A minibinder against a Streptomyces TOBE domain

The target, from a TOBE domain-containing protein of an unclassified Streptomyces: MSLSIRNQLPGTVTAVTTGEAMATVKVRLDGGQDVTAAITVDAVKELGLADGSAVRALVKSTEVALATGPVEGLSIRNRLPGTVTGIATGAAMASVKVSVAGGELTAAITKDAVEALGLADGSPVVALIKATEISLAAA

The starting binder, of 87 residues: DDANRPQRIVIRQLSDDRVNGALYLREGDRWRPLMKLPNNKRAMRKFFPMYLDQQRRRGVPAERAEDLVRRAKAALDRGEDFDGPSR

A model of the two together, with the target as the first chain:
């Protein structure tokens, strides 16, 4: 079981909004879903990100949360519906594979969370990822 | 490509409570596999509200997404296979 997996989702930049130190970058994933990344303005400049840029959205498995059912009232920007396709359980942690539109995600969550949510192969979930926890790389 | 491209839900009956489901996206003249759907009837019914919420966030007209889900649910309730694009 690997808990250090870095998820990669290919997509295209659709908007960049720059502030003084930070920028938000909207990415249309290949599956048609949108995600927002909050990265430094320096990163935007170094990668040359603009509308139309091909990118990969990167997120550590430990930074992917899972919910069962529709979610409301959260500041978390990225909400990707999916289906559990595998669970590997260790002593304290579990690695949960989730099919989402545009790819597959691995979430590293506690064994207690798997049990509390009643997760099994085939379970419907929503993957939750904060905008500040998505990195971008050039495709 | 267009965020409102048609989607297609395919559900195959495997046993009394087990199904095999997939979601597809229209790409040109082909259907591209988009994601795996839940593998049993109860889980599939729980997924549909999540799907509708995601379609609303993408700006898909509510009646289009609701029509597709209604037809898929009806087939699921009757124990029938389903293969339907959004309209």
């Amino acid at each position: 079981m690997s808990l250090s997996i870095r998820n990669q989702l290919p997509g295209t930049v659709t908007a960049v909004t720059t502030g003084e130190a930070m920028a938000t970058v909207k990415v249309r994933l290949d599956g048609g879903q949108d995600v927002t990344a909050a990265i430094t303005v320096d990163a935007v400049k170094e990668l040359g990100l603009a509308d139309g840029s091909a990118v990969r959205a990167l997120v550590k498995s430990t930074e992917v949360a899972l919910a069962t059912g529709p979610v409301e009232g959260l500041s978390i920007r990225n909400r990707l519906p999916g289906t559990v396709t595998g669970i590997a359980t260790g002593a304290a942690m579990a690695s949960v594979k989730v099919s989402v539109a545009g790819g597959e995600l691995t979430a590293a969550i506690t064994k207690d969370a798997v049990e509390a949510l009643g997760l099994a192969d085939g379970s419907p979930v929503v993957a939750l990822i904060k905008a500040t926890e998505i990195s971008l790389a050039a495709a | 490509d267009d965020a409102n491209r048609p989607q297609r839900i395919v559900i195959r009956q495997l046993s009394d409570d087990r199904v095999n489901g997939a979601l597809y996206l229209r790409e040109g003249d082909r259907w591209r596999p988009l994601m795996k759907l839940p593998n049993n009837k109860r889980a599939m019914r729980k997924f549909f509200p999540m799907y509708l919420d995601q379609q609303r966030r993408r700006g898909v007209p509510a009646e289009r997404a609701e029509d597709l889900v209604r037809r898929a649910k009806a087939a699921l309730d009757r124990g029938e296979d389903f293969d339907g694009p959004s309209r």

The site is a stretch of target strands and loops. The binder's third strand forms backbone hydrogen bonds with target Thr83, Ser99 and Gly102. Its first helix lies across target Pro81, Gly82 and Pro124 and reaches toward Gln33 and Arg79. All structures and binding effects described here are inferred by computation, not observed.

The first mutant, R57E, reverses the charge of binder Arg57, a helix residue resting against the similarly charged target Arg79. It is predicted to bind about as well as the starting design, which remains the working design. Glu57 only grazes target Asp34. Binder Lys36 gains target Thr85, but binder Phe47 and Gln54 slip off Pro81, so lost packing may cancel any relief from repulsion.

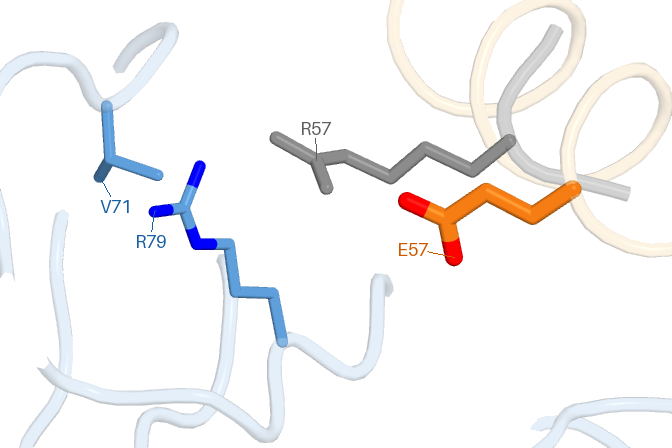
R57E near target Val71 and Arg79, with the old side chain gray, the new one orange and target residues blue. Each close-up shows one of several predicted models, with close polar atoms joined by dashes; the discussion ignores those that don't recur across predictions.

Q54E alters binder Gln54, on the same helix, which hydrogen-bonds to target Gln33 and packs against it and Pro81. The predicted verdict is improved binding, and this becomes the working design. Glu54 keeps only the Pro81 contact, while binder Asp1 gains a salt bridge to target Arg28. A negative charge may suit a neighbourhood holding target Arg79 and binder Arg57 and Arg58.

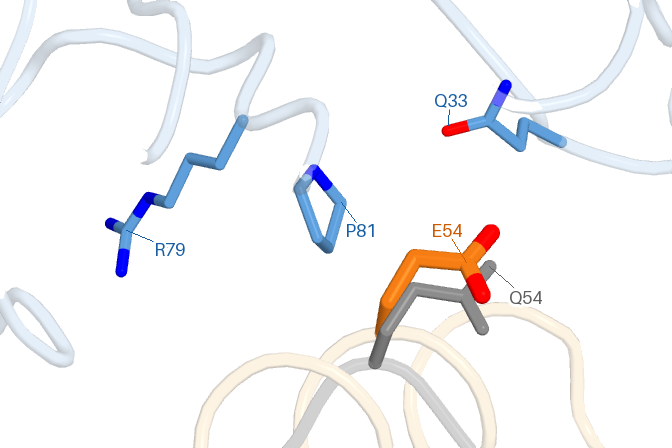
Q54E with target Gln33, Arg79 and Pro81.

R57N substitutes a short, neutral amide for the binder arginine lying on target Arg79. It is predicted to impair binding and is set aside. Asn57 finds no lasting partner, which suggests that removing the charge clash alone does not repay the lost packing.

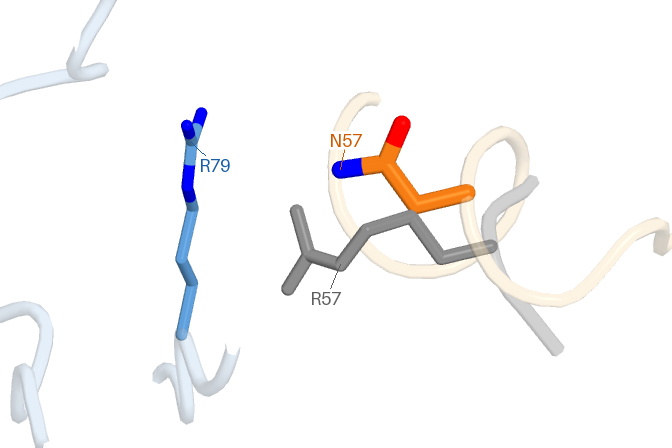
R57N beside target Arg79.

D2Q+R57Y changes that arginine together with binder Asp2, a loop residue that brushes target Arg28. Against the target, this form is predicted to perform worse than the working design. Gln2 meets target Gly32, Tyr57 packs on Arg79 and hydrogen-bonds to the Arg77 backbone, and binder Asp53 forms a salt bridge to Arg79. However, binder Met35, Pro38 and Asn39 lose their hold on target Ala101, Pro124 and Asp121, respectively. These losses may outweigh the gains, though neither replacement can be singled out.

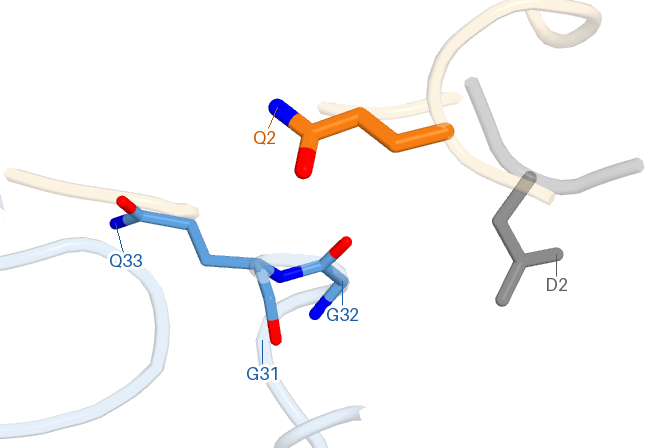
D2Q with target Gly31, Gly32 and Gln33, the old binder superimposed on the new pose.

L34I+F47L changes two hydrophobic binder residues. Leu34, in the third strand, touches target Gly31 and Ala101 and pairs with the Gly102 backbone, while helix residue Phe47 covers Pro81, Gly82 and Pro124. The modelled grip tightens, and both replacements enter the working design. Ile34 keeps the packing without the hydrogen bond, and binder Leu25 gains Gly31. Leu47 reaches only Pro124, and binder Met35 and Asn39 also shed contacts. Isoleucine's preference for strands could explain the gain, but this mutant alone cannot assign credit.

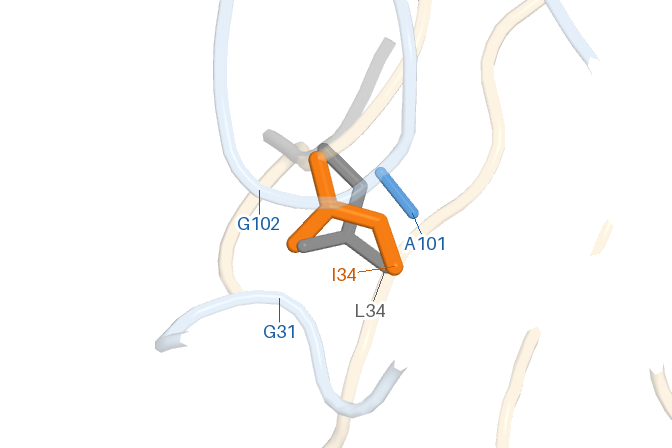
L34I with target Gly31, Ala101 and Gly102.

A3D+L47E puts acids in place of binder Ala3, which skims target Arg28, and Leu47, which sits on Pro124. The mutant is expected to bind far less avidly than the working design. No reliable bound arrangement emerges. Burying a carboxylate against proline is a plausible cause, although Asp3 may contribute.

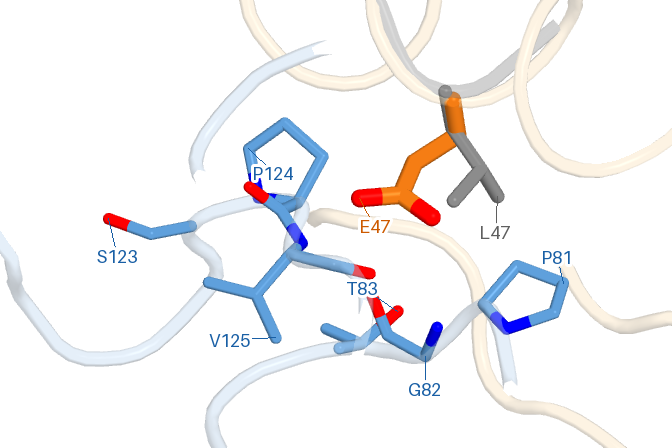
L47E, overlaid on the earlier pose, with target Pro81, Gly82, Thr83 and Pro124.

L37V shortens binder Leu37, a loop residue just beyond the third strand that hardly reaches target Thr83. Predicted binding is greatly worsened, and the binder cannot be placed with confidence. So faint a contact does not explain this; leucine may instead support the binder's own loop.

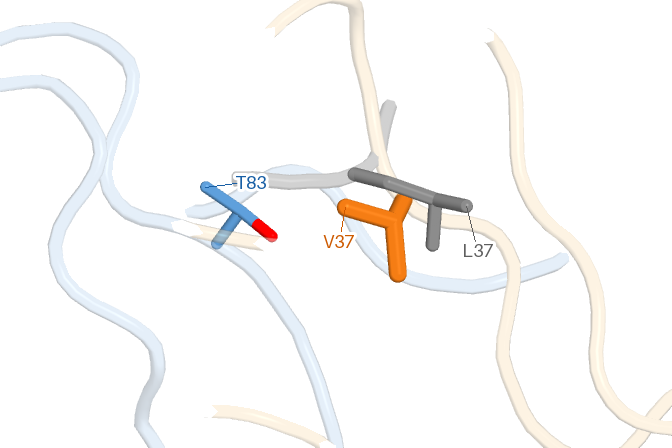
L37V beside target Thr83.

P38T replaces the next binder residue, Pro38, which nestles against target Thr83 and Pro124. It is expected to impair binding severely. The position of the binder becomes uncertain, perhaps because threonine lacks the ring that both stiffens the loop and supplies a compact nonpolar surface.

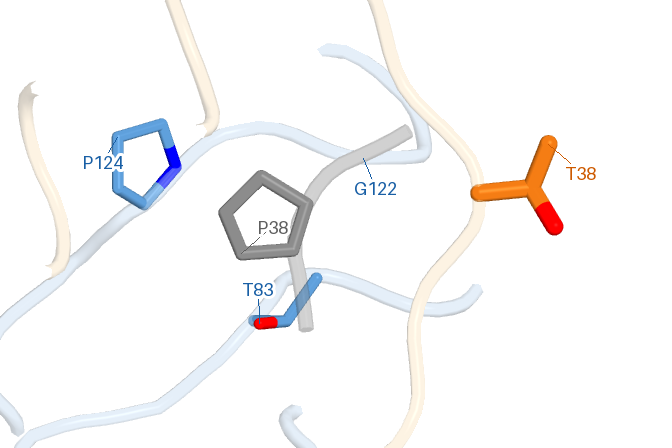
P38T, overlaid on the earlier pose, with target Thr83, Gly122 and Pro124.

K36T alters binder Lys36, whose backbone hydrogen-bonds to target Thr83 and Ser99 from the third strand. This form is expected to perform far worse than the working design, and no convincing complex results. Threonine could in principle make the same bonds, so the lysine's length or charge seems to matter in a way the contacts do not reveal.

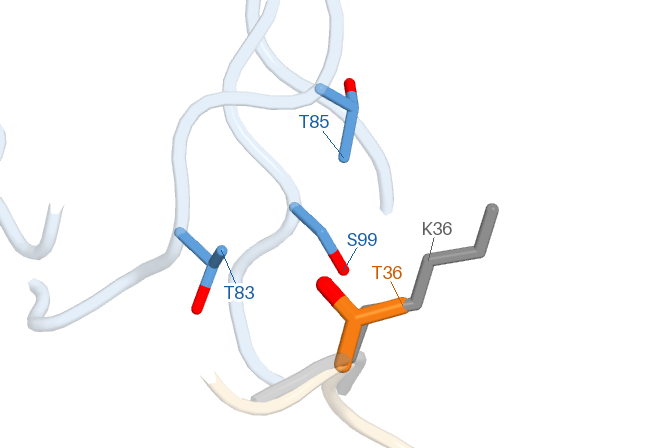
K36T, overlaid on the earlier pose, with target Thr83, Thr85 and Ser99.

K46V changes binder Lys46, a helix residue that leans on target Pro124. The computed grip loosens sharply. Val46 still touches Pro124, leaving the loss unexplained by contacts, though valine's poor fit to helices may play a part.

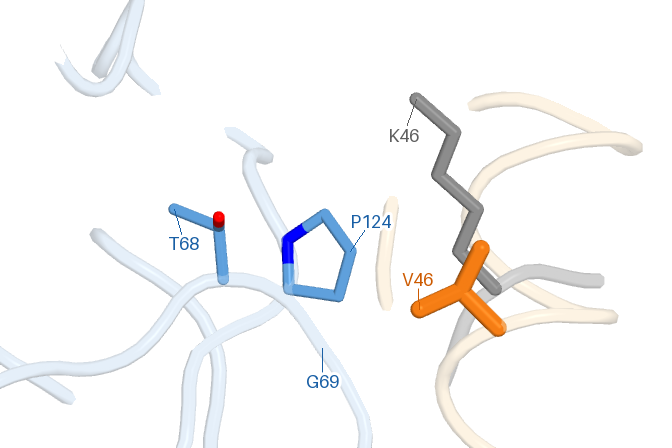
K46V with target Thr68, Gly69 and Pro124.

E54Q returns an amide to binder position 54, where glutamate now packs on target Gln33 and Pro81. The mutant is predicted to bind much less avidly than the working design. Gln54 keeps both contacts and recovers its hydrogen bond to Gln33. Since the two side chains are nearly identical in shape, the comparisons in both directions suggest that charge is worth more here than that bond.

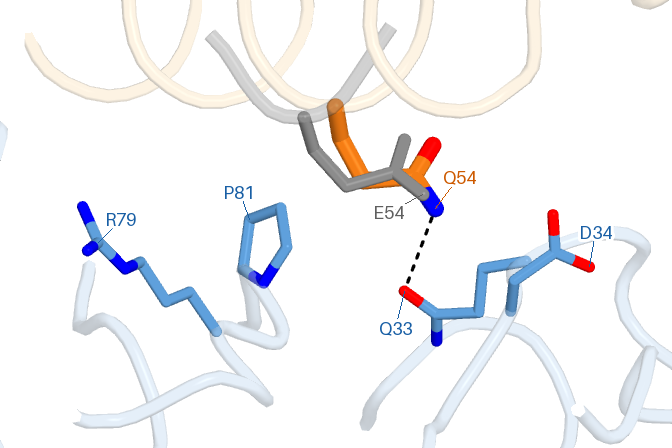
E54Q with target Gln33, Asp34, Arg79 and Pro81.

I34A+N39Q trims binder Ile34, which rests on target Gly31 and Ala101, and lengthens loop residue Asn39, which lightly touches Asp121 and Gly122. The computed verdict is worsened binding. Ala34 pairs with the Gly102 backbone but loses Gly31, and Gln39 holds no steady contact. Binder Met35 and Pro38 also come away from target Ser99 and Pro124. Thinner packing is the likely cause, and either replacement could be responsible.

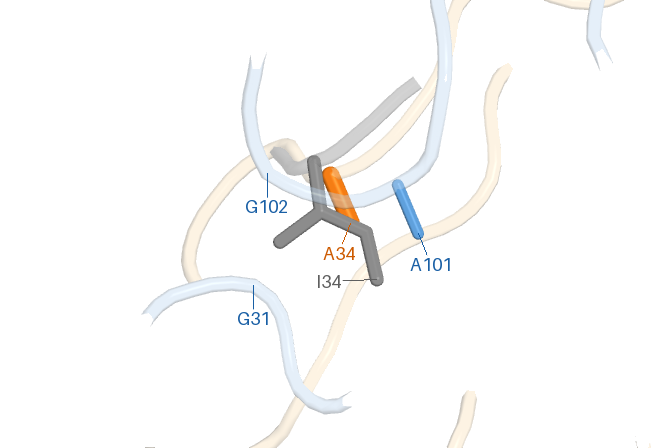
I34A with target Gly31, Ala101 and Gly102.

P38L offers target Thr83 and Pro124 a larger aliphatic side chain in place of the binder's proline. It is predicted to weaken binding a great deal. No dependable complex is found, so hydrophobicity alone appears insufficient here.

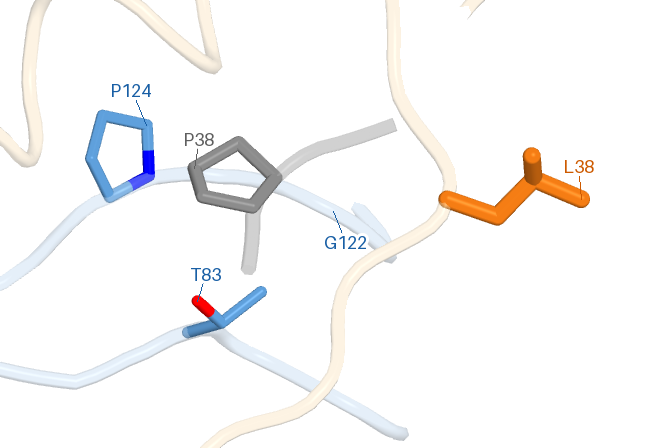
P38L, overlaid on the earlier pose, with target Thr83, Gly122 and Pro124.

P38Y presents an aromatic ring to the same two target residues. This form is predicted to perform far worse than the working design. Again the binder has no well-defined placement. With polar, aliphatic and aromatic substitutes all faring badly, proline's shape or backbone constraint seems to be what counts.

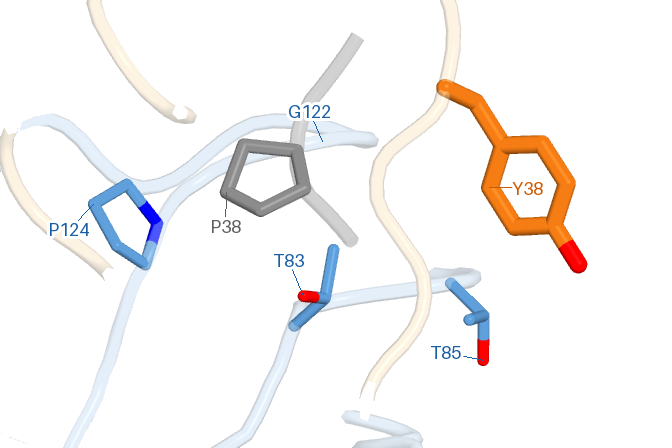
P38Y, overlaid on the earlier pose, with target Thr83, Thr85, Gly122 and Pro124.

L47F restores phenylalanine to the binder helix, where Leu47 touches only target Pro124. The predicted grip tightens, and the working design adopts the replacement. Phe47 again spans Pro81, Gly82 and Pro124, binder Met35 gains Pro81 and Ala101, and Asn39 regains Gly122. A broad ring probably suits the flat surface left by a glycine and two prolines. This also implies that the earlier gain from L34I+F47L came from isoleucine, despite the leucine.

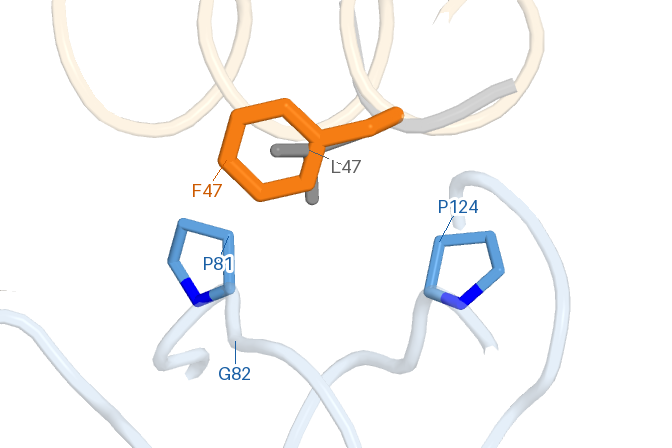
L47F with target Pro81, Gly82 and Pro124.

A3Q lengthens binder Ala3, in the N-terminal loop at the edge of target Arg28. The mutant is predicted to bind more avidly than the working design, and takes its place. Gln3 hydrogen-bonds to Arg28 through its backbone, and binder Arg58 gains packing on target Asp34. The new side chain may therefore act indirectly, by settling the loop.

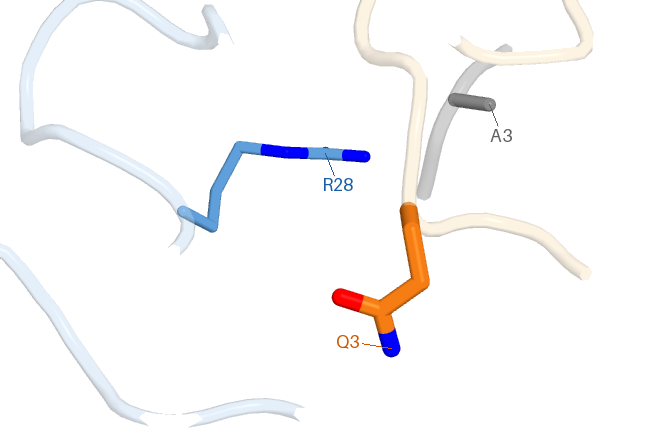
A3Q beside target Arg28.

N4E+P38Q changes binder Asn4, in marginal contact with target Arg28, and Pro38, which rests on Pro124. Predicted binding is much worsened, and no trustworthy arrangement is obtained. Losing proline fits the other results at position 38, but the effect of Glu4 cannot be separated.

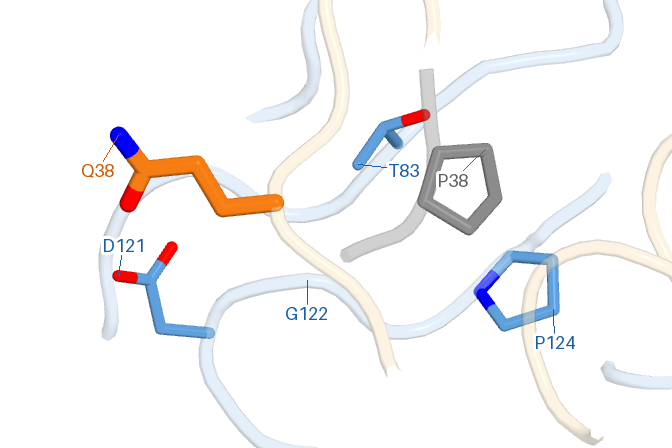
P38Q, overlaid on the earlier pose, with target Thr83, Asp121, Gly122 and Pro124.

The best design overall carries A3Q+L34I+Q54E. It is predicted to bind far better than the starting binder, through a confidently modelled interface.

Its sequence: DDQNRPQRIVIRQLSDDRVNGALYLREGDRWRPIMKLPNNKRAMRKFFPMYLDEQRRRGVPAERAEDLVRRAKAALDRGEDFDGPSR

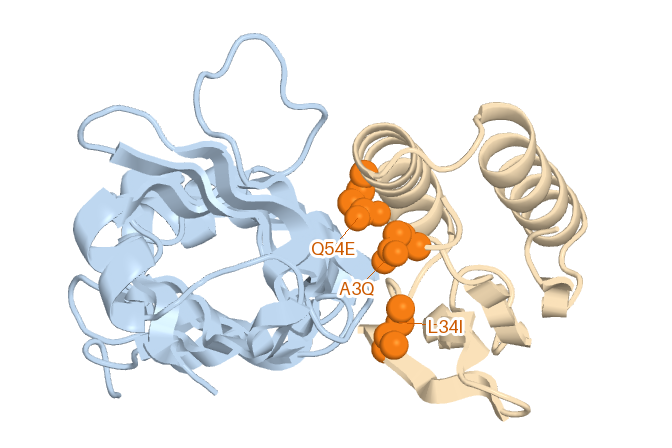
The final complex, with the target pale blue, the binder pale orange and side chains that differ from the start shown as orange spheres.

For this target, the predictions favor a binder that joins backbone hydrogen bonding to close nonpolar packing. In the binder's third strand, that means isoleucine at 34 against target Gly31 and Ala101, followed by Met35 and Lys36, with Leu37 and Pro38 preserved in the loop beyond. In the helix, they favor phenylalanine at 47 over target Pro81, Gly82 and Pro124, with Lys46 retained and glutamate at 54. Met50, never varied, packs on target Pro124, Val125 and Val126. At the edges, glutamine is preferred to alanine at binder position 3, and arginine at 57 does about as well as glutamate despite facing target Arg79.

The predictions argue against replacing binder Pro38, putting short branched residues at 36, 37 or 46, neutralizing 54 or shortening 57 to asparagine. Less certainly, because these came in pairs with other replacements, they discourage an acid at 47 and alanine at 34.